# Fitting a minibinder to TDP-fucosamine acetyltransferase

This site on TDP-fucosamine acetyltransferase mixes oily side chains with polar and charged ones. A binder must cover the former without leaving the latter stripped of water and short of partners. All structures and outcomes here are computer predictions, and real binding may differ.

Target: MIRKALDKDLNEVEEIYHQVLDYEAGSVGYTNWQKDLYPTKADAKKALMEGTLFVGEDETGRLYGSIILNHLQPKEYGNIPWKIVVEDDEVLVIHTLCIRPNCSGKGYGREFVAFAQAYAQKLKCKTIRLDTYEGNLPAIRLYSHLGYQLAGKCLFHFQHLIWETLVCMEKKVEN

Starting binder, 63 residues: RPRFLYEGLNLEDFPEDFTREELREILKEYFEGDDPDFDFDDFMDENPELMEIFYAVISAALQ

Structure prediction before any mutation:
């Protein structure tokens, strides 16, 4: 069940971030995120204080994942030919969707994106936007199954060291 | 360089010099999985830039 995060969840969310980052460092790098730079406990704490951090909790009370949902569009979104031209507060942006690696393949990603759609409707948003690393085929597959479409791509200068391409996807919110 | 270990998609299974058509067939199986309501061909037709993105990413990951 997905709910708004509480202060008590912060350590477990940090644990989820560490598990995702360690898994990618030791195997396949889907997100191209870097340990100790992003995501961190400080990112989760900021989202908690803003009321934009959400967690997935199983029947035993253990967290299986987290997401950040807000209206903040990265500056690179300004170069994307989005099909739905709207005000910033009419856009919900999916950030930092993380699922525990040992909880993958159980439909939790779909659950979080379905929650994001219901939340966008509650906030009267007109569209949902996200970006992901172009090599993150699991994420692109997830969003494609849920009706998201490619809006464009942007080049991101990650840590002043490498350029990476992010694919930007969008889905209209049905009222 | 991401190394892929996807459900049903393993980089070791790719031919050394695959074509875009071969990649499309592999990705079709991966994206559709066991979901009868998802039409991969329609999705790719609506998002034509994705084929070149996927081709470049998979080619780089193999080398």
């Amino acid at each position: 069940m997905i709910r708004k995060a509480l202060d008590k969840d912060l350590n477990e969310v940090e644990e989820i971030y560490h598990q995702v980052l360690d898994y990618e460092a030791g195997s396949v790098g889907y997100t191209n995120w870097q340990k100790d730079l992003y995501p961190t406990k400080a990112d989760a704490k900021k989202a908690l204080m803003e009321g934009t951090l959400f967690v997935g909790e199983d029947e035993t009370g253990r967290l299986y994942g987290s997401i950040i949902l807000n209206h903040l569009q990265p500056k690179e979104y300004g170069n994307i030919p989005w099909k739905i031209v709207v005000e910033d507060d009419e856009v919900l942006v999916i950030h930092t969707l993380c699922i525990r690696p040992n909880c993958s393949g159980k439909g939790y990603g779909r659950e979080f994106v379905a929650f994001a759609q219901a939340y966008a409707q509650k906030l009267k948003c007109k569209t949902i936007r996200l970006d992901t690393y172009e090599g993150n085929l699991p994420a692109i597959r997830l969003y494609s199954h849920l009706g998201y479409q490619l809006a464009g791509k942007c080049l991101f200068h990650f840590q002043h060291l490498i350029w990476e391409t992010l694919v930007c996807m969008e889905k209209k919110v049905e009222n | 360089r991401p190394r892929f270990l996807y459900e049903g998609l393993n980089l070791e299974d790719f031919p050394e010099d695959f074509t875009r058509e071969e990649l499309r067939e592999i990705l079709k199986e991966y994206f559709e999985g066991d979901d009868p309501d998802f039409d991969f061909d329609d999705f790719m037709d609506e998002n034509p830039e994705l084929m070149e993105i996927f081709y470049a990413v998979i080619s780089a990951a193999l080398q």

Each round mutates the running best, initially this starting binder, and is compared with it.

## Round 1: Y6F/F54L/V57I

Is the predicted effect of Y6F/F54L/V57I on affinity positive, negative, or null?

Result: Negative. Without its hydroxyl, binder loop residue 6 leaves target Y30 and P138 and only grazes G135. In helix 3, L54 keeps target L137 but loses I140, while I57 keeps E134 but loses G135. No single loss can be blamed.

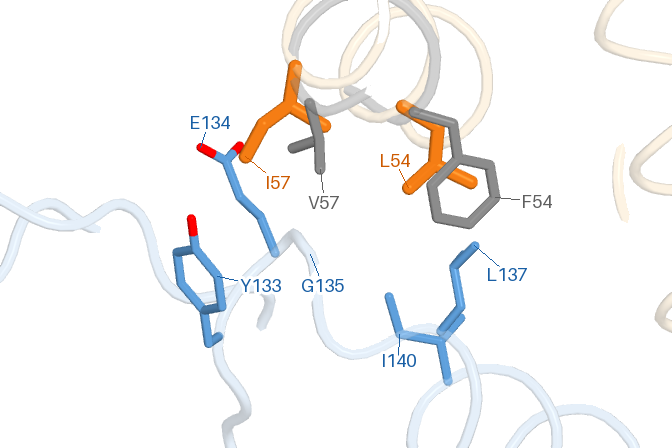
F54L and V57I near target E134, G135, L137 and I140, with old side chains gray, new ones orange and target residues blue. Here and below, any dashes link polar atoms that lie close in one sampled model; the text goes by what most predictions agree on, which may be fewer bonds.

## Round 2: R3E/F43A/V57A

What would you expect from applying R3E/F43A/V57A?

Result: Expect much weaker binding, with no reliable pose. Binder F43, in helix 2, rests on target S144 and M169, and V57 on E134 and G135; alanines probably leave gaps. The charge reversal affects a loop residue that hardly meets the target.

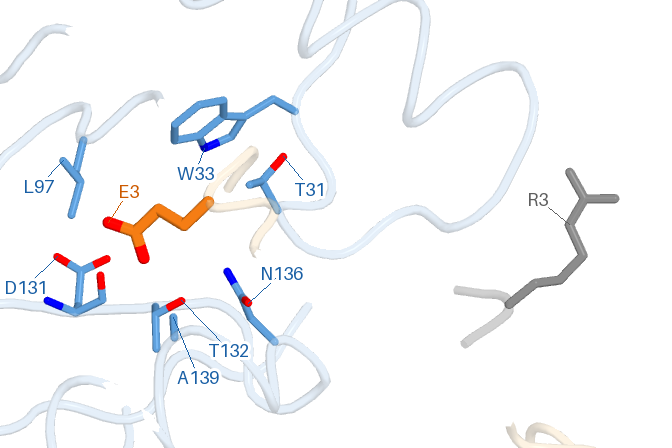
R3E, overlaid on the earlier pose, near target T31, W33 and N136.

## Round 3: P2L/L50Y/I53N

Is binding preserved in the P2L/L50Y/I53N variant?

Result: No, predicted binding falls sharply, and the binder cannot be placed confidently. In the running best, P2 touches target Y133, L50 meets L150, and I53 meets E134 and V167. A bulky tyrosine and a polar asparagine may suit this largely oily strand surface poorly.

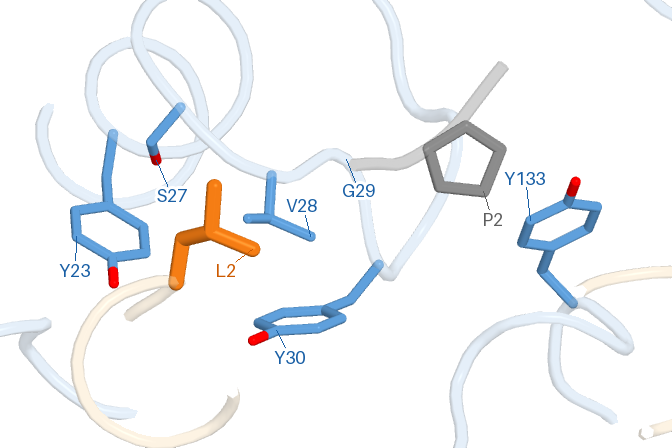
P2L, overlaid on the earlier pose, near target V28, Y30 and Y133.

## Round 4: L9V/F31M/F38V

Is the modelled effect of L9V/F31M/F38V positive, negative, or null?

Result: Strongly negative, leaving the pose uncertain. Binder L9, F31 and F38 line a target helix, at L137, I140/R141 and S144/H145 respectively. Shortening the leucine and removing both rings plausibly strips away too much of that cover.

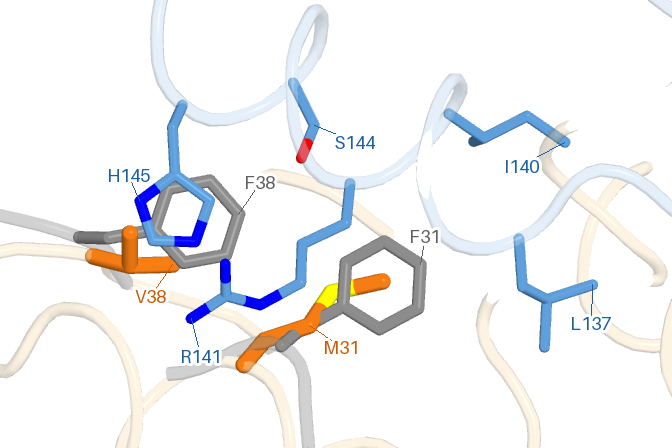
F31M and F38V, overlaid on the earlier pose, beside target I140, R141, S144 and H145.

## Round 5: L9F/L50I/V57I

What should we expect from L9F/L50I/V57I?

Result: Expect far weaker binding. Binder I50 adds a contact with target I140, and I57 adds L137. However, F9 loses its hold on L137, as does binder Y30, and binder F31 slips off I140. The new contacts may simply displace better ones.

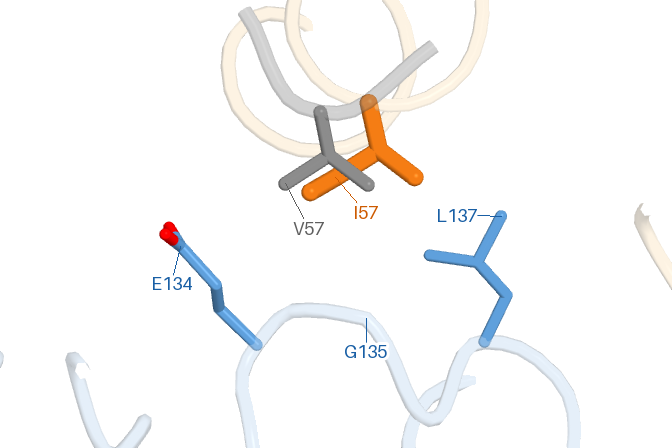
V57I beside target E134, G135 and L137.

## Round 6: Y6L/D35S/E49I

Does binding survive Y6L/D35S/E49I?

Result: It is predicted to weaken. Binder L6 keeps target P138 but trades Y30 for L137. The short S35 loses the aspartate's hydrogen bond to target H145, and I49 only brushes L150. Binder E46 also loses its bond to target Q149, so thinner polar contact may contribute.

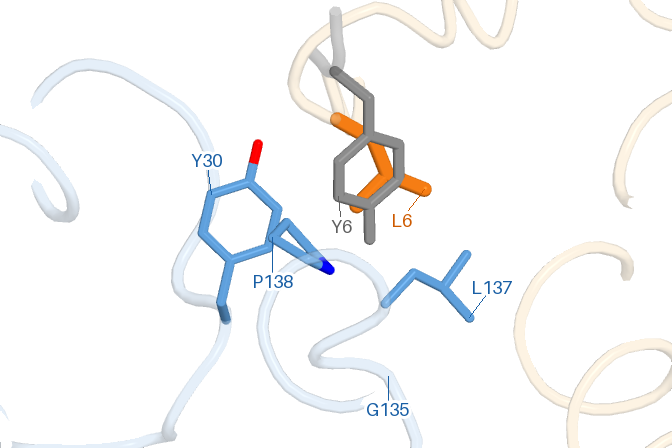
Y6L among target Y30, G135, L137 and P138.

## Round 7: Y30W/F31Y/F43Y

Is the predicted effect of Y30W/F31Y/F43Y positive, negative, or null?

Result: Positive, and this becomes the running best. In helix 1, binder W30 retains the contacts with target L137 and R141. Binder Y31 leaves I140 but hydrogen-bonds to target S144. Binder Y43 leaves M169 and bonds to both S144 and the target's Y148 backbone.

Tyrosine keeps a flat packing face while adding a hydroxyl, which plausibly suits this polar end of the target helix. The gain comes despite lost hydrogen bonds from binder D35 and E46, and belongs to the three mutations together.

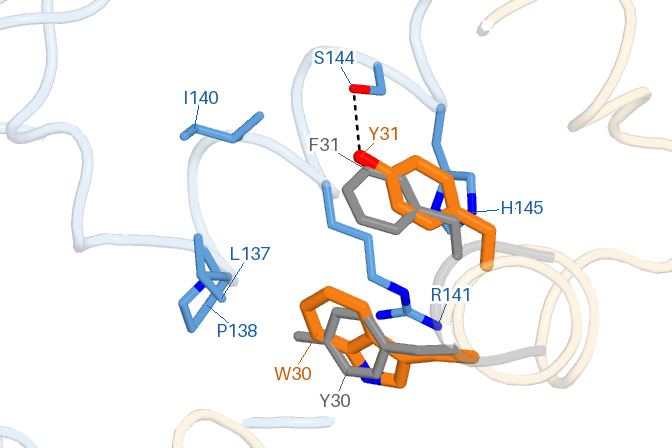
F31Y and Y30W against target L137, R141, S144 and H145.

## Round 8: P2F/F38Y/E46G

What would you expect if P2F/F38Y/E46G were applied?

Result: Expect weaker binding, likely. Binder Y38 keeps its packing and adds a hydrogen bond to the target's S144 backbone. F2 meets target Y30 in place of V28, while binder N47 loses its packing on L150. Glycine may loosen helix 2, but the contacts leave the cause unclear.

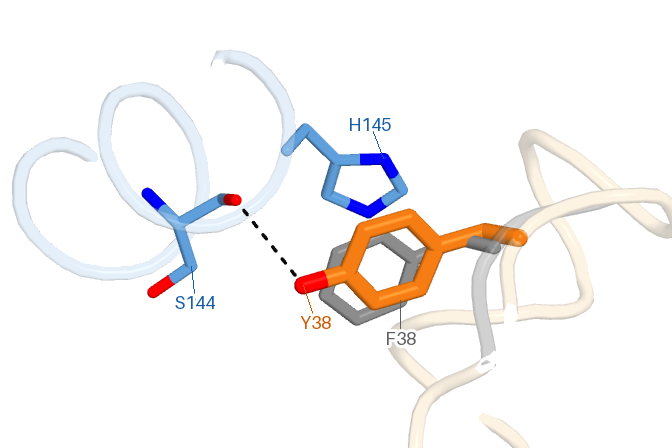
F38Y beside target S144 and H145.

## Round 9: Y43P/N47Q/I53L

Is binding preserved with Y43P/N47Q/I53L?

Result: No, it is reduced in the model. Proline removes both hydrogen bonds of binder Y43 and may distort helix 2. The longer Q47 still bonds to the target's L150 backbone, but no longer to Q149. Binder L53 keeps target V167 while exchanging L150 and K153 for I140.

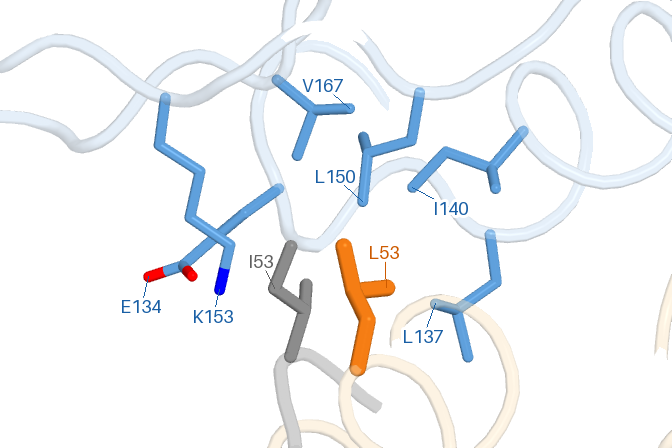
I53L among target I140, L150, K153 and V167.

## Round 10: F4W/F38M/I53L

Is the computed effect of F4W/F38M/I53L positive, negative, or null?

Result: Strongly negative, with no dependable pose. Binder F4 only skims target S27 in the running best. Since I53L still allows a pose in round 9, suspicion leans toward the larger W4 or the loss of the F38 ring against target S144 and H145.

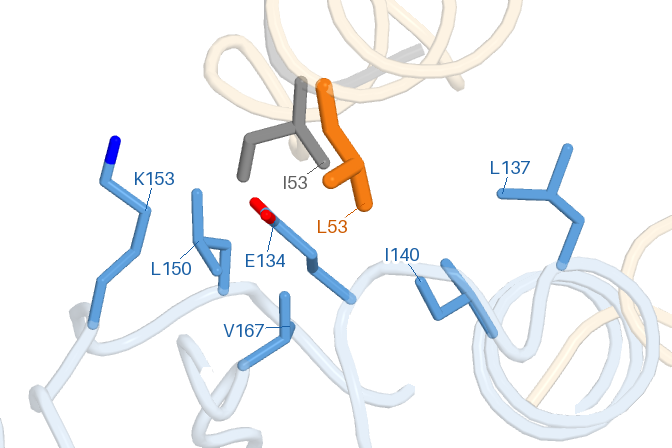
I53L, overlaid on the earlier pose, near target L150, K153 and V167.

## Round 11: N47E/E49Q/V57A

What should we expect from N47E/E49Q/V57A?

Result: Expect much weaker binding and a shifted pose. Binder E47 keeps the bond to the target's L150 backbone but loses the one to Q149. Q49 remains marginal, and the smaller A57 holds target L137 without reaching E134. Binder Y43 also loses its bond to S144, suggesting the disturbance spreads.

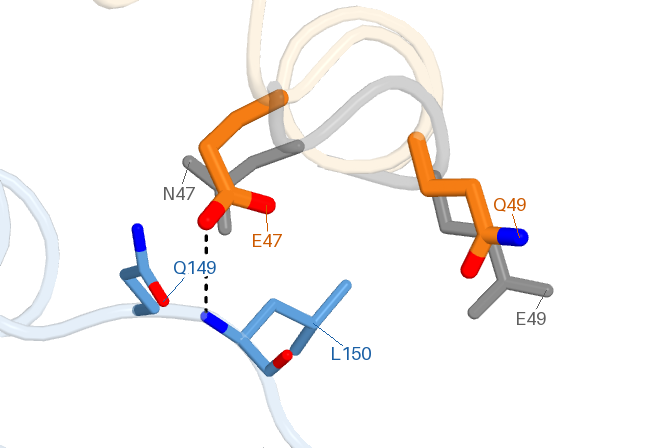
N47E and E49Q beside target Q149 and L150.

## Round 12: L9F/D34E/Y43D

Does binding hold up with L9F/D34E/Y43D?

Result: No, the prediction is far worse and offers no trustworthy pose. Binder L9 only grazes target L137 beforehand, but lengthening D34 may upset its salt bridge to R141. Aspartate at binder position 43 probably cannot span tyrosine's reach to target S144 and Y148.

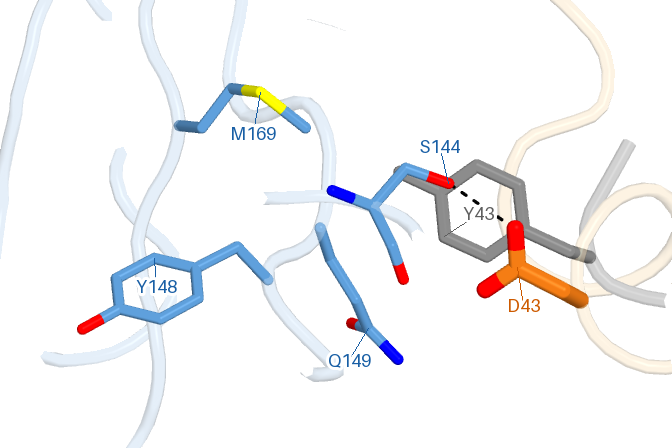
Y43D near target S144, Y148, Q149 and M169.

## Round 13: P2G/Y31L/E46D

Is the predicted effect of P2G/Y31L/E46D positive, negative, or null?

Result: Strongly negative, and the binder moves. Its L31 still touches target R141 and bonds through its backbone to H145, but has no hydroxyl for S144. Binder G2 leaves target V28, and D46 stays peripheral. New contacts from the binder's N-terminal loop to target T31, W33 and L97 do not compensate.

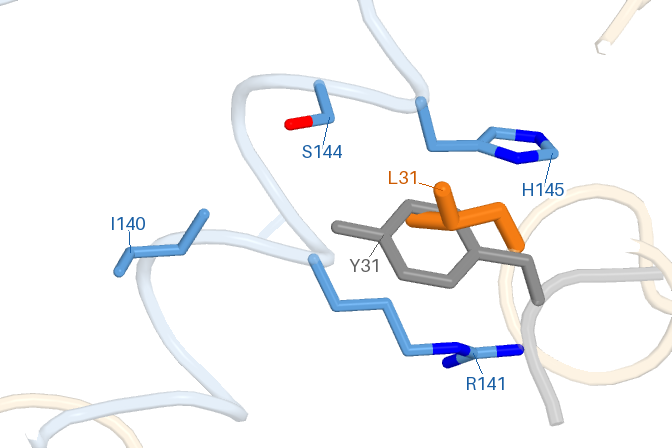
Y31L beside target I140, R141, S144 and H145.

## Round 14: I26A/F54M/A60R

What would you expect from I26A/F54M/A60R?

Result: Expect stronger binding, probably, making this the running best. In helix 3, R60 forms a salt bridge with target E134, where alanine had no lasting contact. Binder M54 keeps target L137 but gives up I140, and position 26 stays off the interface. Binder Y6 also gains contact with L137 and a hydrogen bond to the target's G135 backbone. The charge pair is a plausible contributor, though it is not tested alone.

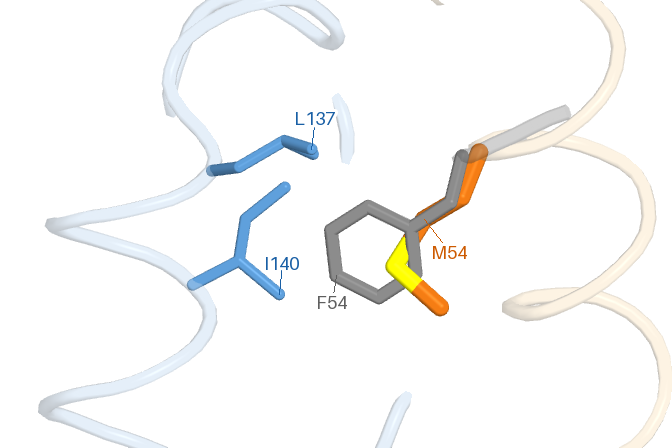
F54M beside target L137 and I140.

## Round 15: R3L/E12A/D17E

Is binding preserved in the R3L/E12A/D17E variant?

Result: Yes, predicted binding is essentially unchanged, and the running best stays. Binder R3 only brushes target V28, and none of the three new loop residues holds the target. Binder L5 loses a backbone hydrogen bond to target Y30 at little apparent cost.

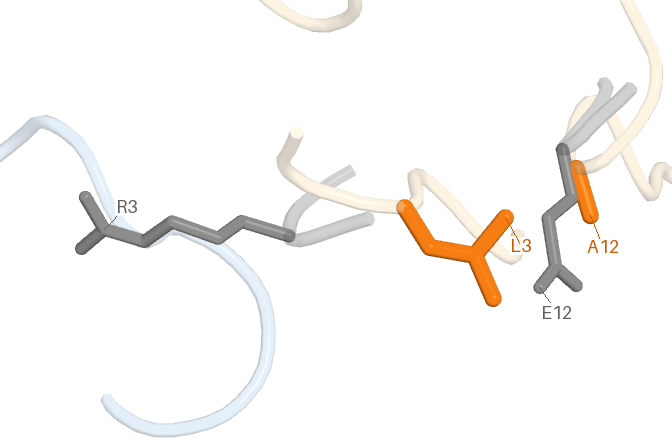
R3L and E12A, with the old binder overlaid on the new pose and no target residue near enough to draw.

## Round 16: Y6I/E32D/F38S

Is the modelled effect of Y6I/E32D/F38S positive, negative, or null?

Result: Strongly negative, without a credible pose. Binder E32 is peripheral, but Y6 contacts target Y30, L137 and P138 and bonds to G135, while F38 covers S144 and H145. Removing both rings probably weakens two separate anchors.

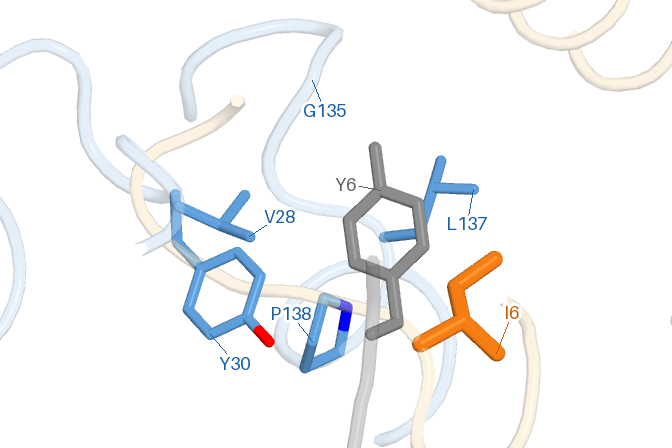
Y6I, overlaid on the earlier pose, near target Y30, G135, L137 and P138.

## What the target asks of a binder

The best design overall comes from round 14 and carries I26A/Y30W/F31Y/F43Y/F54M/A60R. Its interface is predicted with confidence, and it is expected to bind better than the start.

Final binder: RPRFLYEGLNLEDFPEDFTREELREALKEWYEGDDPDFDFDDYMDENPELMEIMYAVISRALQ

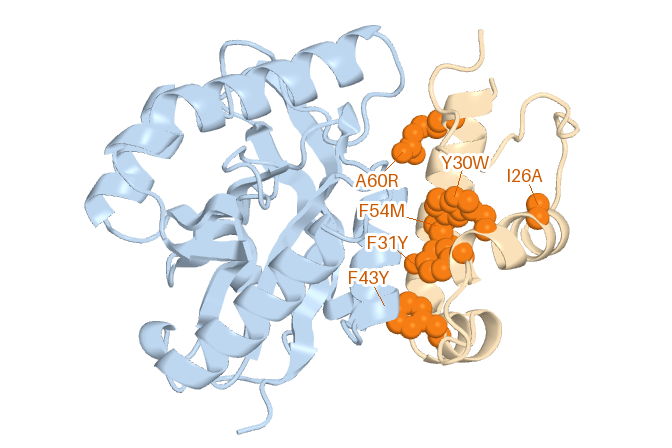
The final complex, with the target pale blue, the binder pale orange and the side chains that differ from the start as orange spheres.

The predictions favor aromatic side chains along the target helix from L137 to H145: binder Y6, W30, Y31, F38 and Y43. Hydroxyls at binder positions 31 and 43 suit target S144, and the one at 6 reaches the G135 backbone.

They also favor a nonpolar face on helix 3, where binder L50, I53, M54, V57 and I58 cover target L137, I140, L150, V167 and their neighbors. Polar partners complete the fit: binder D35 for target H145, N47 for Q149 and the L150 backbone, and R60 for E134.

Binder positions 3, 12 and 17 appear tolerant. Although mutations always come in groups, the predictions argue against removing the rings at binder positions 6, 31, 38 and 43, lengthening N47, or replacing I53 or V57. Every variant that does so fares worse, even when it gains contacts elsewhere.